Mutating a minibinder against a DUF4440 domain protein

The target is a DUF4440 domain-containing protein from Actinomycetes.

Target sequence: MSTDILSTVLDTWKAAVDAHEPERVAELFTEDAIFQGLHPYSVGRAGVAAYYDAQPRGMTADYRIVETRRLAEDVVLGYAGVEFAFTDRPTLPVHLSVVARRTGDRWLIAHYQVSRL

Starting binder sequence: SREEALRRAKRVIAKHRDFFREQFYEIKEENGLSDLEAIRMLLDNFSMALFEYSEEELREIYRVLMAQ

In silico complex, binder last:
């Protein structure tokens, strides 16, 4: 179901983030994805890779899906709580809004936006 | 350490130079900033402002950003 789709995508995202593999994170996004961390947005995989490469090593992500919506057969919206943990600073809690689109047999992130709680 | 963080910031910027140049110019124009002020905001926007770098350290980063 929609929660299973989002869990598959977000588990893969978490694994790449936790391993500090920024190109692997970027491959989970569509080529034209809108990506916004807590800072100005970017479009495309290059910005995603640069953003996660810039994050400190040892940063990890834990997520909990709060809401899902099936907007179309090939579009799922997810809303999740995310905690970014660091080795040298307090855990950062955010909310994540993510839109995944089906491309062939894969679901890729087309929109990613966080806000502080 | 401060020295390691600076080396890391330079390496990341060099690896993604085209992207960071684009971000730098957008930051500079949208906020009406000098070059060094824009470097400082760029580092903050991308979680690379672990230390408050000196002007000379910011110039080092700027030179990496603008290298060919």
């Amino acid at each position: 179901m929609s929660t299973d789709i989002l869990s598959t995508v977000l588990d893969t995202w978490k694994a790449a983030v936790d391993a500090h593999e920024p190109e692997r994170v970027a491959e989970l996004f569509t080529e034209d994805a809108i990506f916004q961390g807590l800072h100005p947005y970017s479009v495309g995989r290059a910005g995603v890779a640069a953003y996660y490469d810039a994050q400190p090593r040892g940063m990890t992500a834990d997520y909990r899906i709060v809401e899902t919506r099936r907007l179309a057969e090939d579009v799922v919206l997810g809303y999740a709580g995310v905690e970014f943990a660091f080795t040298d600073r307090p855990t950062l809690p955010v909310h994540l809004s993510v839109v995944a689109r089906r491309t062939g047999d894969r679901w890729l992130i087309a929109h990613y936006q966080v806000s502080r709680l | 350490s401060r020295e390691e963080a600076l080396r890391r910031a330079k390496r990341v910027i060099a690896k993604h130079r085209d992207f960071f140049r684009e971000q730098f110019y957008e930051i500079k124009e949208e906020n009406g900033l000098s070059d060094l002020e824009a470097i400082r905001m760029l580092l903050d926007n991308f979680s690379m402002a672990l230390f408050e770098y000196s002007e000379e350290e910011l110039r080092e980063i700027y030179r990496v950003l603008m290298a060919q």

All structures and effects described here are model predictions, and none has been checked by experiment.

The first design makes two mutations in the starting binder, our initial baseline: His16Lys and Phe19Leu. His16 lies against the target's Ala49, Ala50 and Asp53 and hydrogen-bonds to that aspartate, while Phe19 covers target Ser42, Gly47 and Ala50. Predicted binding strength is far lower than for the baseline. The variant has no reliable placement on the target, and with both mutations made together, neither can be singled out.

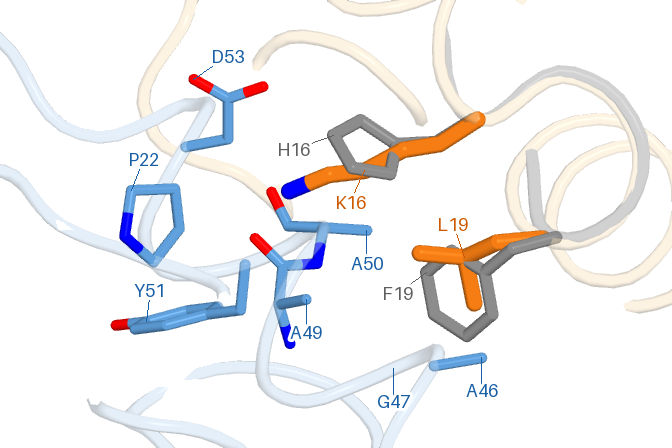
His16Lys and Phe19Leu laid onto the earlier pose near target Gly47, Ala50 and Asp53, with old side chains gray, new ones orange and target residues blue. Throughout, dashed lines are the polar contacts of just the one model drawn; the text follows the consensus of the predictions, so the two can differ.

Met48Ala shortens a binder loop residue that rests on target Ala54. The change is predicted to hurt binding. Ala48 forms a backbone hydrogen bond to target Arg89, but the Ala54 contact goes, as does the bond from binder Ser47 to target Gln55. Methionine's long nonpolar side chain may help seat this loop.

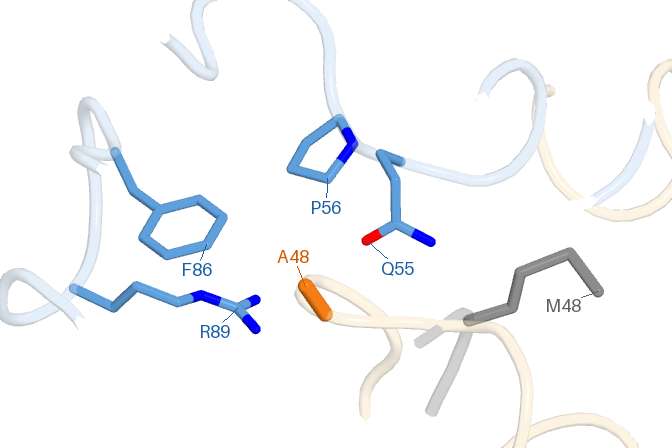
Met48Ala, with the old binder laid onto the new pose, near target Gln55 and Arg89.

Gln23Arg replaces a residue in the binder's second helix that only grazes target Tyr41. In silico, affinity declines relative to the baseline. Arg23 finds no lasting partner, and so little contact is lost that the interface does not readily explain the drop.

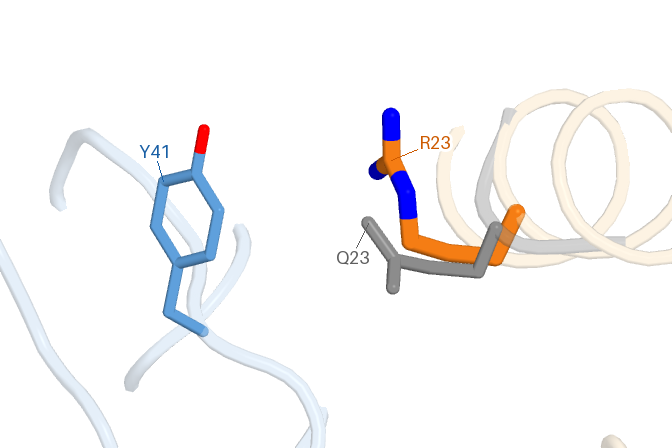
Gln23Arg beside target Tyr41.

Val12Asp alters the first helix, where valine sits against target Asp53 and Ala54. With this mutation, the binder is expected to bind much less tightly. No dependable pose emerges. Aspartate probably suffers twice here, giving up nonpolar packing and bringing a negative charge up to the target's Asp53.

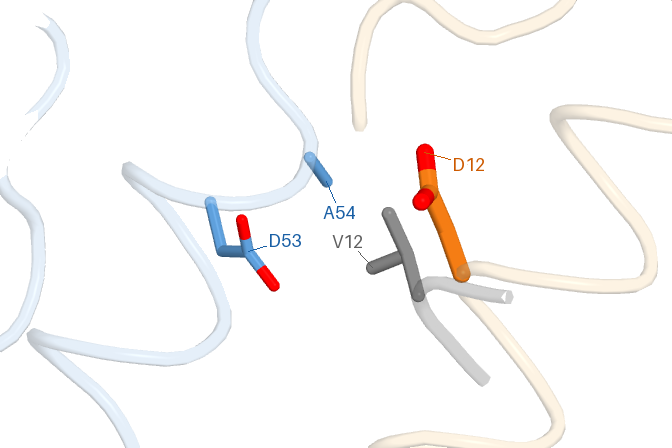
Val12Asp beside target Asp53 and Ala54.

Phe19Tyr adds a hydroxyl to the ring lying over target Ser42, Gly47 and Ala50. The predicted direction for binding is sharply downward. Tyr19 touches the same residues, while binder Asn45 leaves target Pro40 and binder Ser47 gains a backbone bond to target Arg89. The hydroxyl may be hard to accommodate on this close-fitting surface, although the contacts alone do not account for so large a loss.

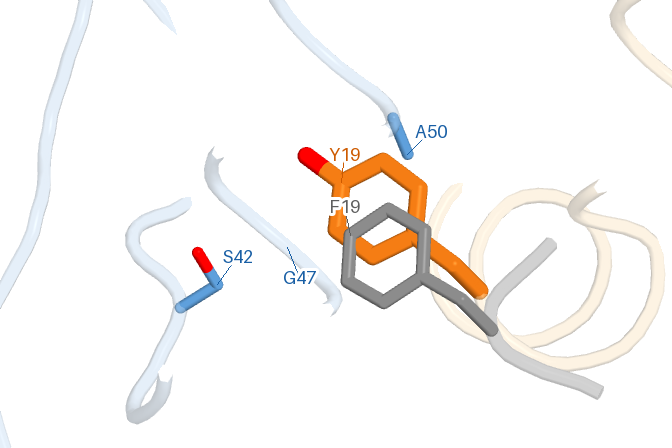
Phe19Tyr over target Ser42, Gly47 and Ala50.

Ser47Asn changes the loop serine that hydrogen-bonds to target Gln55. In the model, it appears to enhance binding. Asn47 bonds to both Gln55 and Arg89 of the target. Elsewhere, binder Asn45 gains a hydrogen bond to target His39, and binder Arg11 forms a salt bridge with target Asp53, though it also nears the like-charged Arg57. An amide can donate and accept hydrogen bonds with more reach than serine, which likely lets it bridge two partners. This design becomes the baseline.

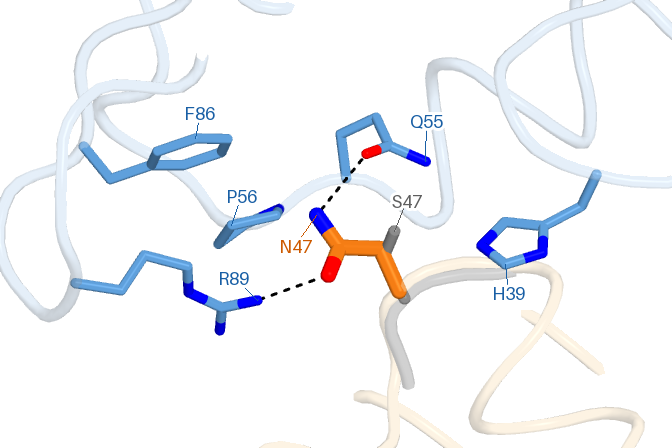
Ser47Asn near target His39, Gln55 and Arg89.

His16Ile exchanges the ring that meets target Ala49, Ala50 and Asp53 for a branched hydrocarbon. Computed binding strength seems far below the baseline's. The model cannot settle on a docked arrangement. Isoleucine could in principle cover the alanines, but its side chain cannot hydrogen-bond to Asp53, which suggests that this site needs a polar group too.

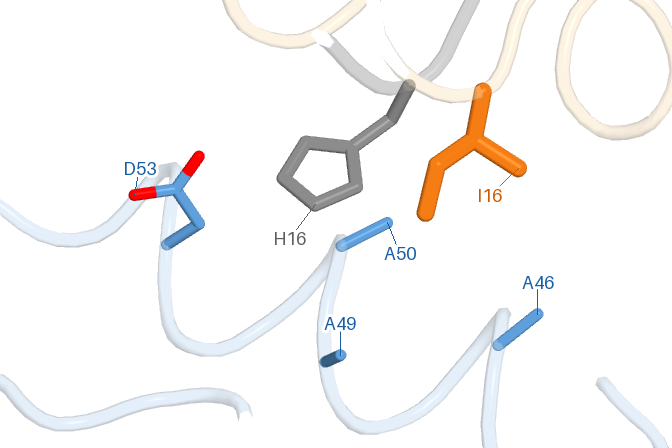
His16Ile near target Ala49, Ala50 and Asp53.

Asn47Ala removes the amide linking target Gln55 and Arg89. The change is predicted to hurt binding badly. Ala47 only brushes target His39, Ala54 and Gln55. Its binder neighbors suffer as well: Asn45 loses hold of target His39, and Phe46 loses a backbone bond to target Gln55. The asparagine seems to steady this whole stretch.

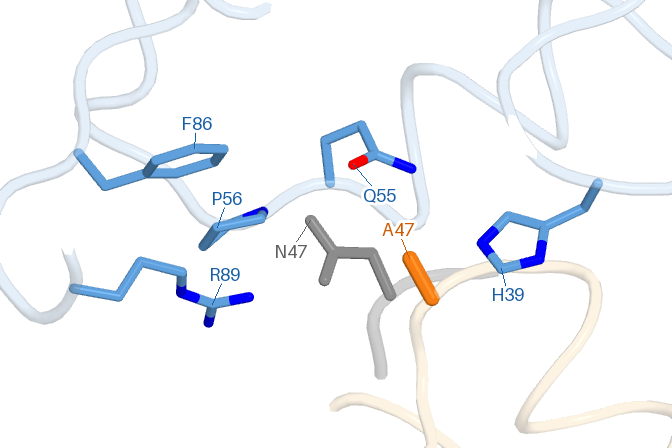
Asn47Ala near target His39, Gln55 and Arg89.

The next design pairs Phe19Val with Glu26Gln in the second helix. Phe19 covers target Ser42, Gly47 and Ala50, whereas Glu26 has no persistent partner. In silico, affinity improves over the baseline. Val19 nestles against target Ala46, Gly47 and Ala50, and Gln26 skims target Pro40 and Tyr41.

The binder also gains contacts from Gln23 to the backbone of target Tyr41, from Ile27 to target Pro40 and from Phe46 to target Ala54. Binder Arg11 leaves target Asp53 and Arg57, and binder Asn45 loses its hydrogen bond to target His39. A smaller side chain at 19 may let the helix settle closer, but the lost charge at 26 could also matter. Both mutations carry forward into the new baseline.

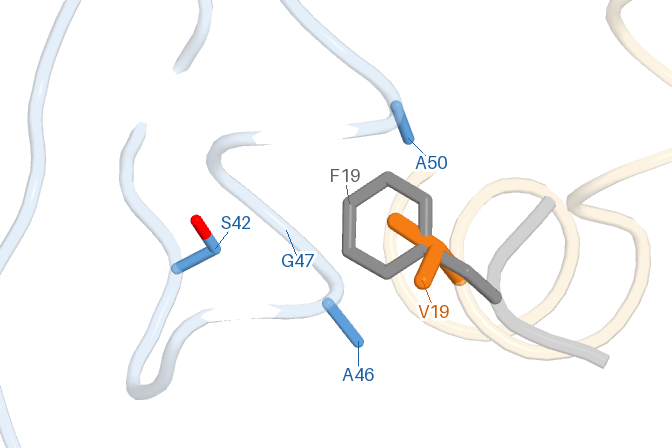
Phe19Val near target Ser42, Ala46, Gly47 and Ala50.

Arg8Lys modifies a first-helix residue that hydrogen-bonds to the backbone of target Asp53, Ala54 and Gln55 while lying near the positive Arg57. The binder is expected to bind about as tightly as before. Lys8 makes only glancing contacts, so the arginine's bonds apparently bring little net benefit, perhaps being offset by charge repulsion. The baseline keeps Arg8.

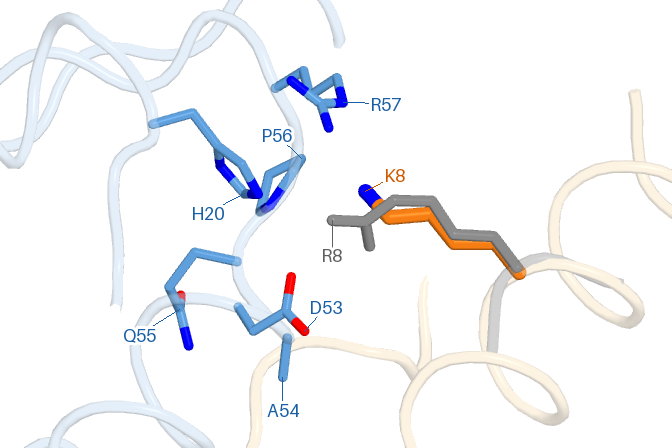
Arg8Lys near target Asp53, Ala54, Gln55 and Arg57.

Lys15Arg swaps the residue that forms salt bridges with target Glu23 and Asp53. Predicted binding moves in neither direction. Arg15 gives up Glu23 but lies against Asp53 and keeps that salt bridge. Either positive side chain seems to suit this acidic patch, and Lys15 stays.

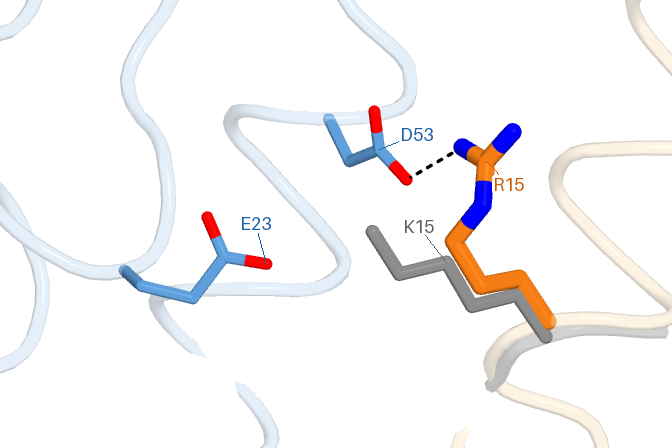
Lys15Arg beside target Glu23 and Asp53.

Arg8Phe puts an aromatic ring in place of the arginine bonded to the target backbone from Asp53 to Gln55. As modeled, it appears to leave binding essentially unaffected. Phe8 rests on target Ala54, while binder Ile27 slips off target Pro40. New packing and relief from the target's Arg57 charge may balance the losses. The baseline is unchanged.

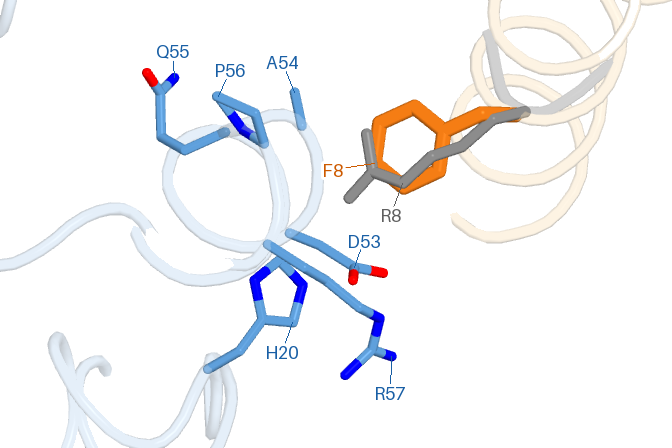
Arg8Phe near target Asp53, Ala54, Gln55 and Arg57.

Asn47Gly strips away the side chain that bonds to target Gln55 and Arg89, at a position whose backbone also bonds to Arg89. Predicted binding strength is lower than the baseline's. Gly47 stays near those residues with only faint contact. As with alanine, the missing amide is the likely cost.

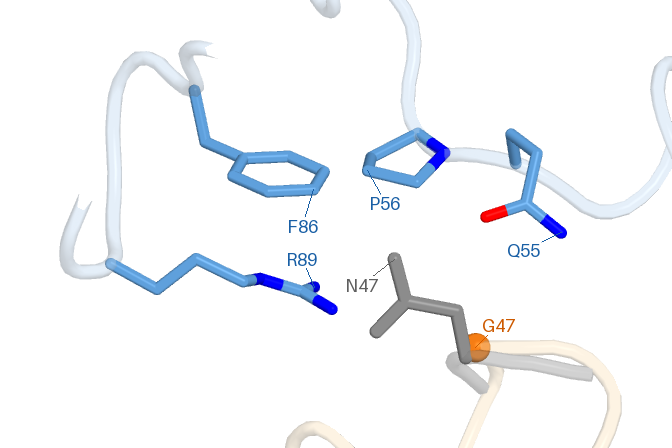
Asn47Gly near target Gln55, Pro56 and Arg89.

His16Val places a small branched residue where histidine meets target Ala49, Ala50 and Asp53. The change is predicted to hurt binding severely. As with isoleucine, no trustworthy pose results, strengthening the inference that a purely nonpolar side chain cannot replace the link to Asp53.

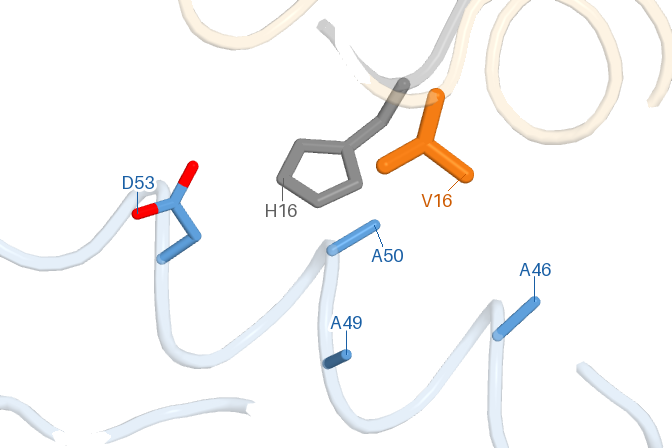
His16Val near target Ala49, Ala50 and Asp53.

Asn47Glu puts a longer, acidic side chain in place of the amide bonded to target Gln55 and Arg89. In silico, affinity falls far below the baseline. Glu47 does form a salt bridge with Arg89, but it merely leans on Gln55. Its carboxylate cannot donate hydrogen bonds and is costly to remove from water, so an attractive charge pair may be a poor trade here.

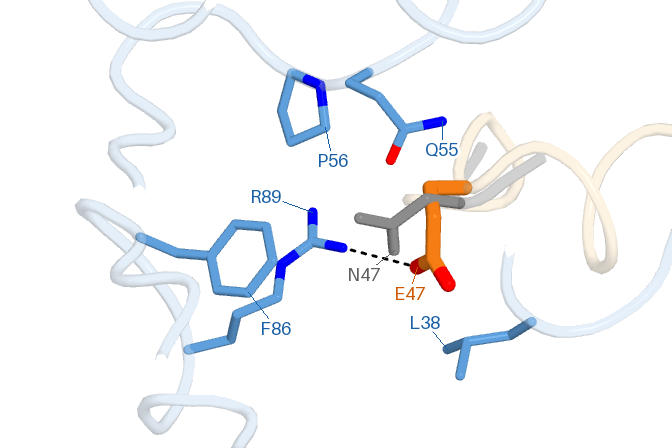
Asn47Glu near target Gln55 and Arg89.

His16Arg offers a long positive side chain where histidine touches target Ala49 and Ala50 and bonds to Asp53. The binder is expected to bind less tightly. Arg16 keeps the packing and forms salt bridges with target Glu23 and Asp53, but binder Ile27 loses target Pro40. Retaining a partner for Asp53 may be why arginine costs less than valine, while histidine's compact shape probably fits better.

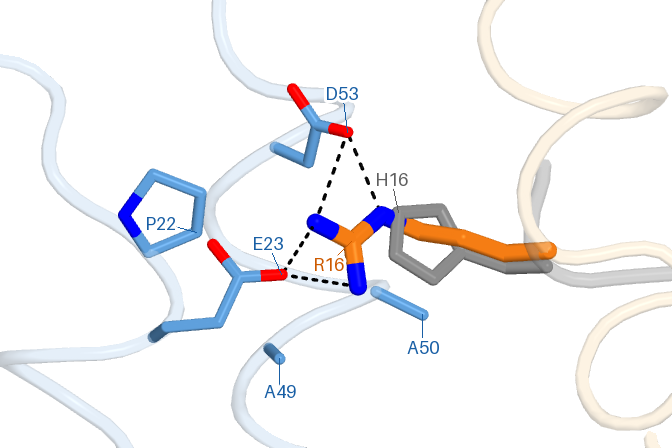
His16Arg near target Glu23, Ala49, Ala50 and Asp53.

Gln23Ile and Asn47Ile together replace two binder amides, the first bonded to the backbone of target Tyr41 and the second to target Gln55 and Arg89. The predicted trend in binding is steeply downward. Ile23 settles on target Pro40 and Ile47 on target Ala54. Binder Gln26 takes over the Tyr41 bond and Met48 gains a backbone bond to target Arg89, but binder Val19 leaves target Gly47 and Arg8 draws away from target Asp53 and Arg57. Losing Asn47 could explain much of the drop, though the pairing prevents a firm assignment.

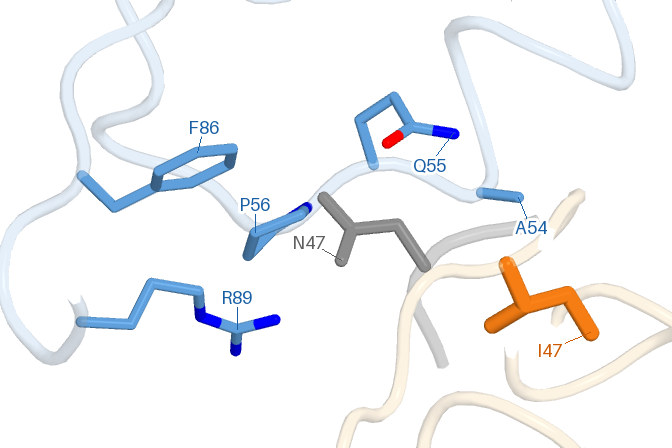
Asn47Ile near target Ala54, Gln55 and Arg89.

Another design combines Lys15Tyr with Phe46Leu. Lys15 pairs with target Glu23 and Asp53, while Phe46, in the third helix, contacts target His39, Tyr51 and Ala54 and bonds through its backbone to Gln55. In the model, the pair appears to impair binding. Tyr15 hardly reaches Asp53, and Leu46 keeps everything except His39. Binder Gln23 and Asn47 lose bonds to target Tyr41 and Arg89 respectively, and binder Arg11 approaches target Arg57. The missing salt bridges and the smaller side chain at 46 could both contribute.

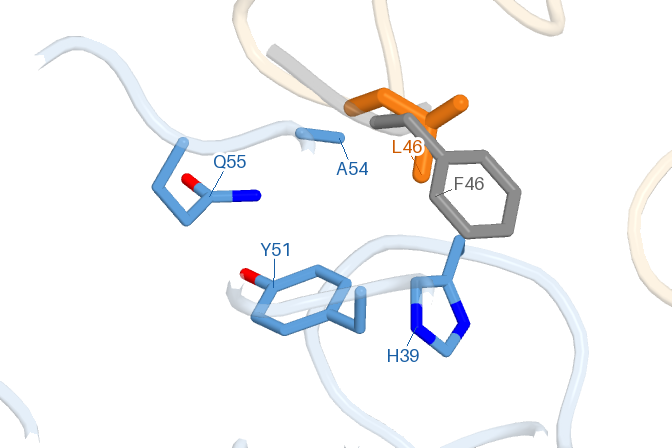
Phe46Leu near target His39, Tyr51, Ala54 and Gln55.

Arg8His is combined with Phe46Leu, altering the arginine on the target's Asp53 to Gln55 backbone and the ring against target His39, Tyr51 and Ala54. Computed binding strength seems lower than the baseline's. His8 bonds only to the Ala54 backbone. Leu46 retains Ala54 and the Gln55 backbone bond but loses His39 and Tyr51, and binder Gln23 releases target Tyr41. Because position 8 tolerates lysine and phenylalanine, Phe46Leu is the likelier cause, although it is never tested alone.

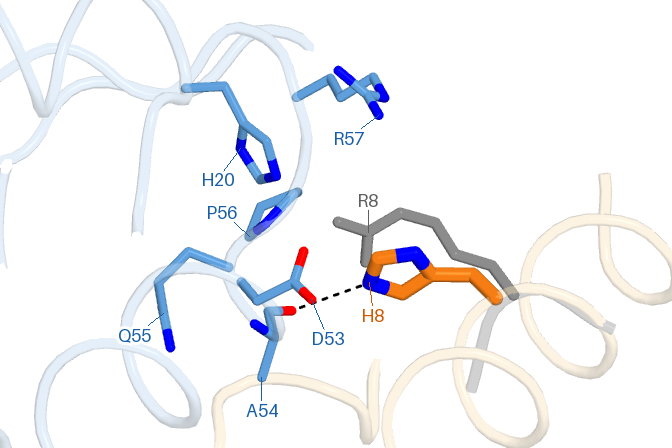
Arg8His near target Asp53, Ala54, Gln55 and Arg57.

The best design overall carries Phe19Val, Glu26Gln and Ser47Asn. It is predicted to bind far better than the starting binder, with a confidently modeled interface.

Final binder sequence: SREEALRRAKRVIAKHRDVFREQFYQIKEENGLSDLEAIRMLLDNFNMALFEYSEEELREIYRVLMAQ

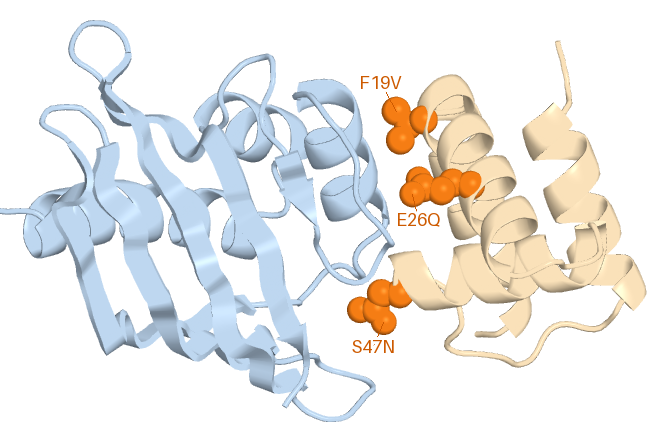
The final complex, with the target pale blue, the binder pale orange and the Phe19Val, Glu26Gln and Ser47Asn side chains as orange spheres.

The predictions favor a binder that fits closely over the small residues of the target helix from Ala46 to Ala54. Binder Val12, Val19 and Phe20 supply nonpolar cover there, with the support for Val19 coming only alongside Gln26. Aspartate at 12 and tyrosine at 19 are best avoided. Binder position 16 favors histidine, which combines compact packing with a hydrogen bond to target Asp53, and strongly disfavors isoleucine and valine. Position 15 takes either lysine or arginine against the same acidic patch.

At binder position 47, the predictions favor asparagine, a short neutral amide bridging target Gln55 and Arg89, over tiny, nonpolar or acidic replacements. Met48 beside it is worth keeping, as probably is the aromatic Phe46 against target His39 and Tyr51. Binder Gln23, Ile27 and Asn45 hold the target loop from His39 to Tyr41, and arginine at 23 is disfavored. Position 8 is comparatively permissive. Across this surface, the predictions favor snug shapes and well-placed hydrogen bonds over additional salt bridges.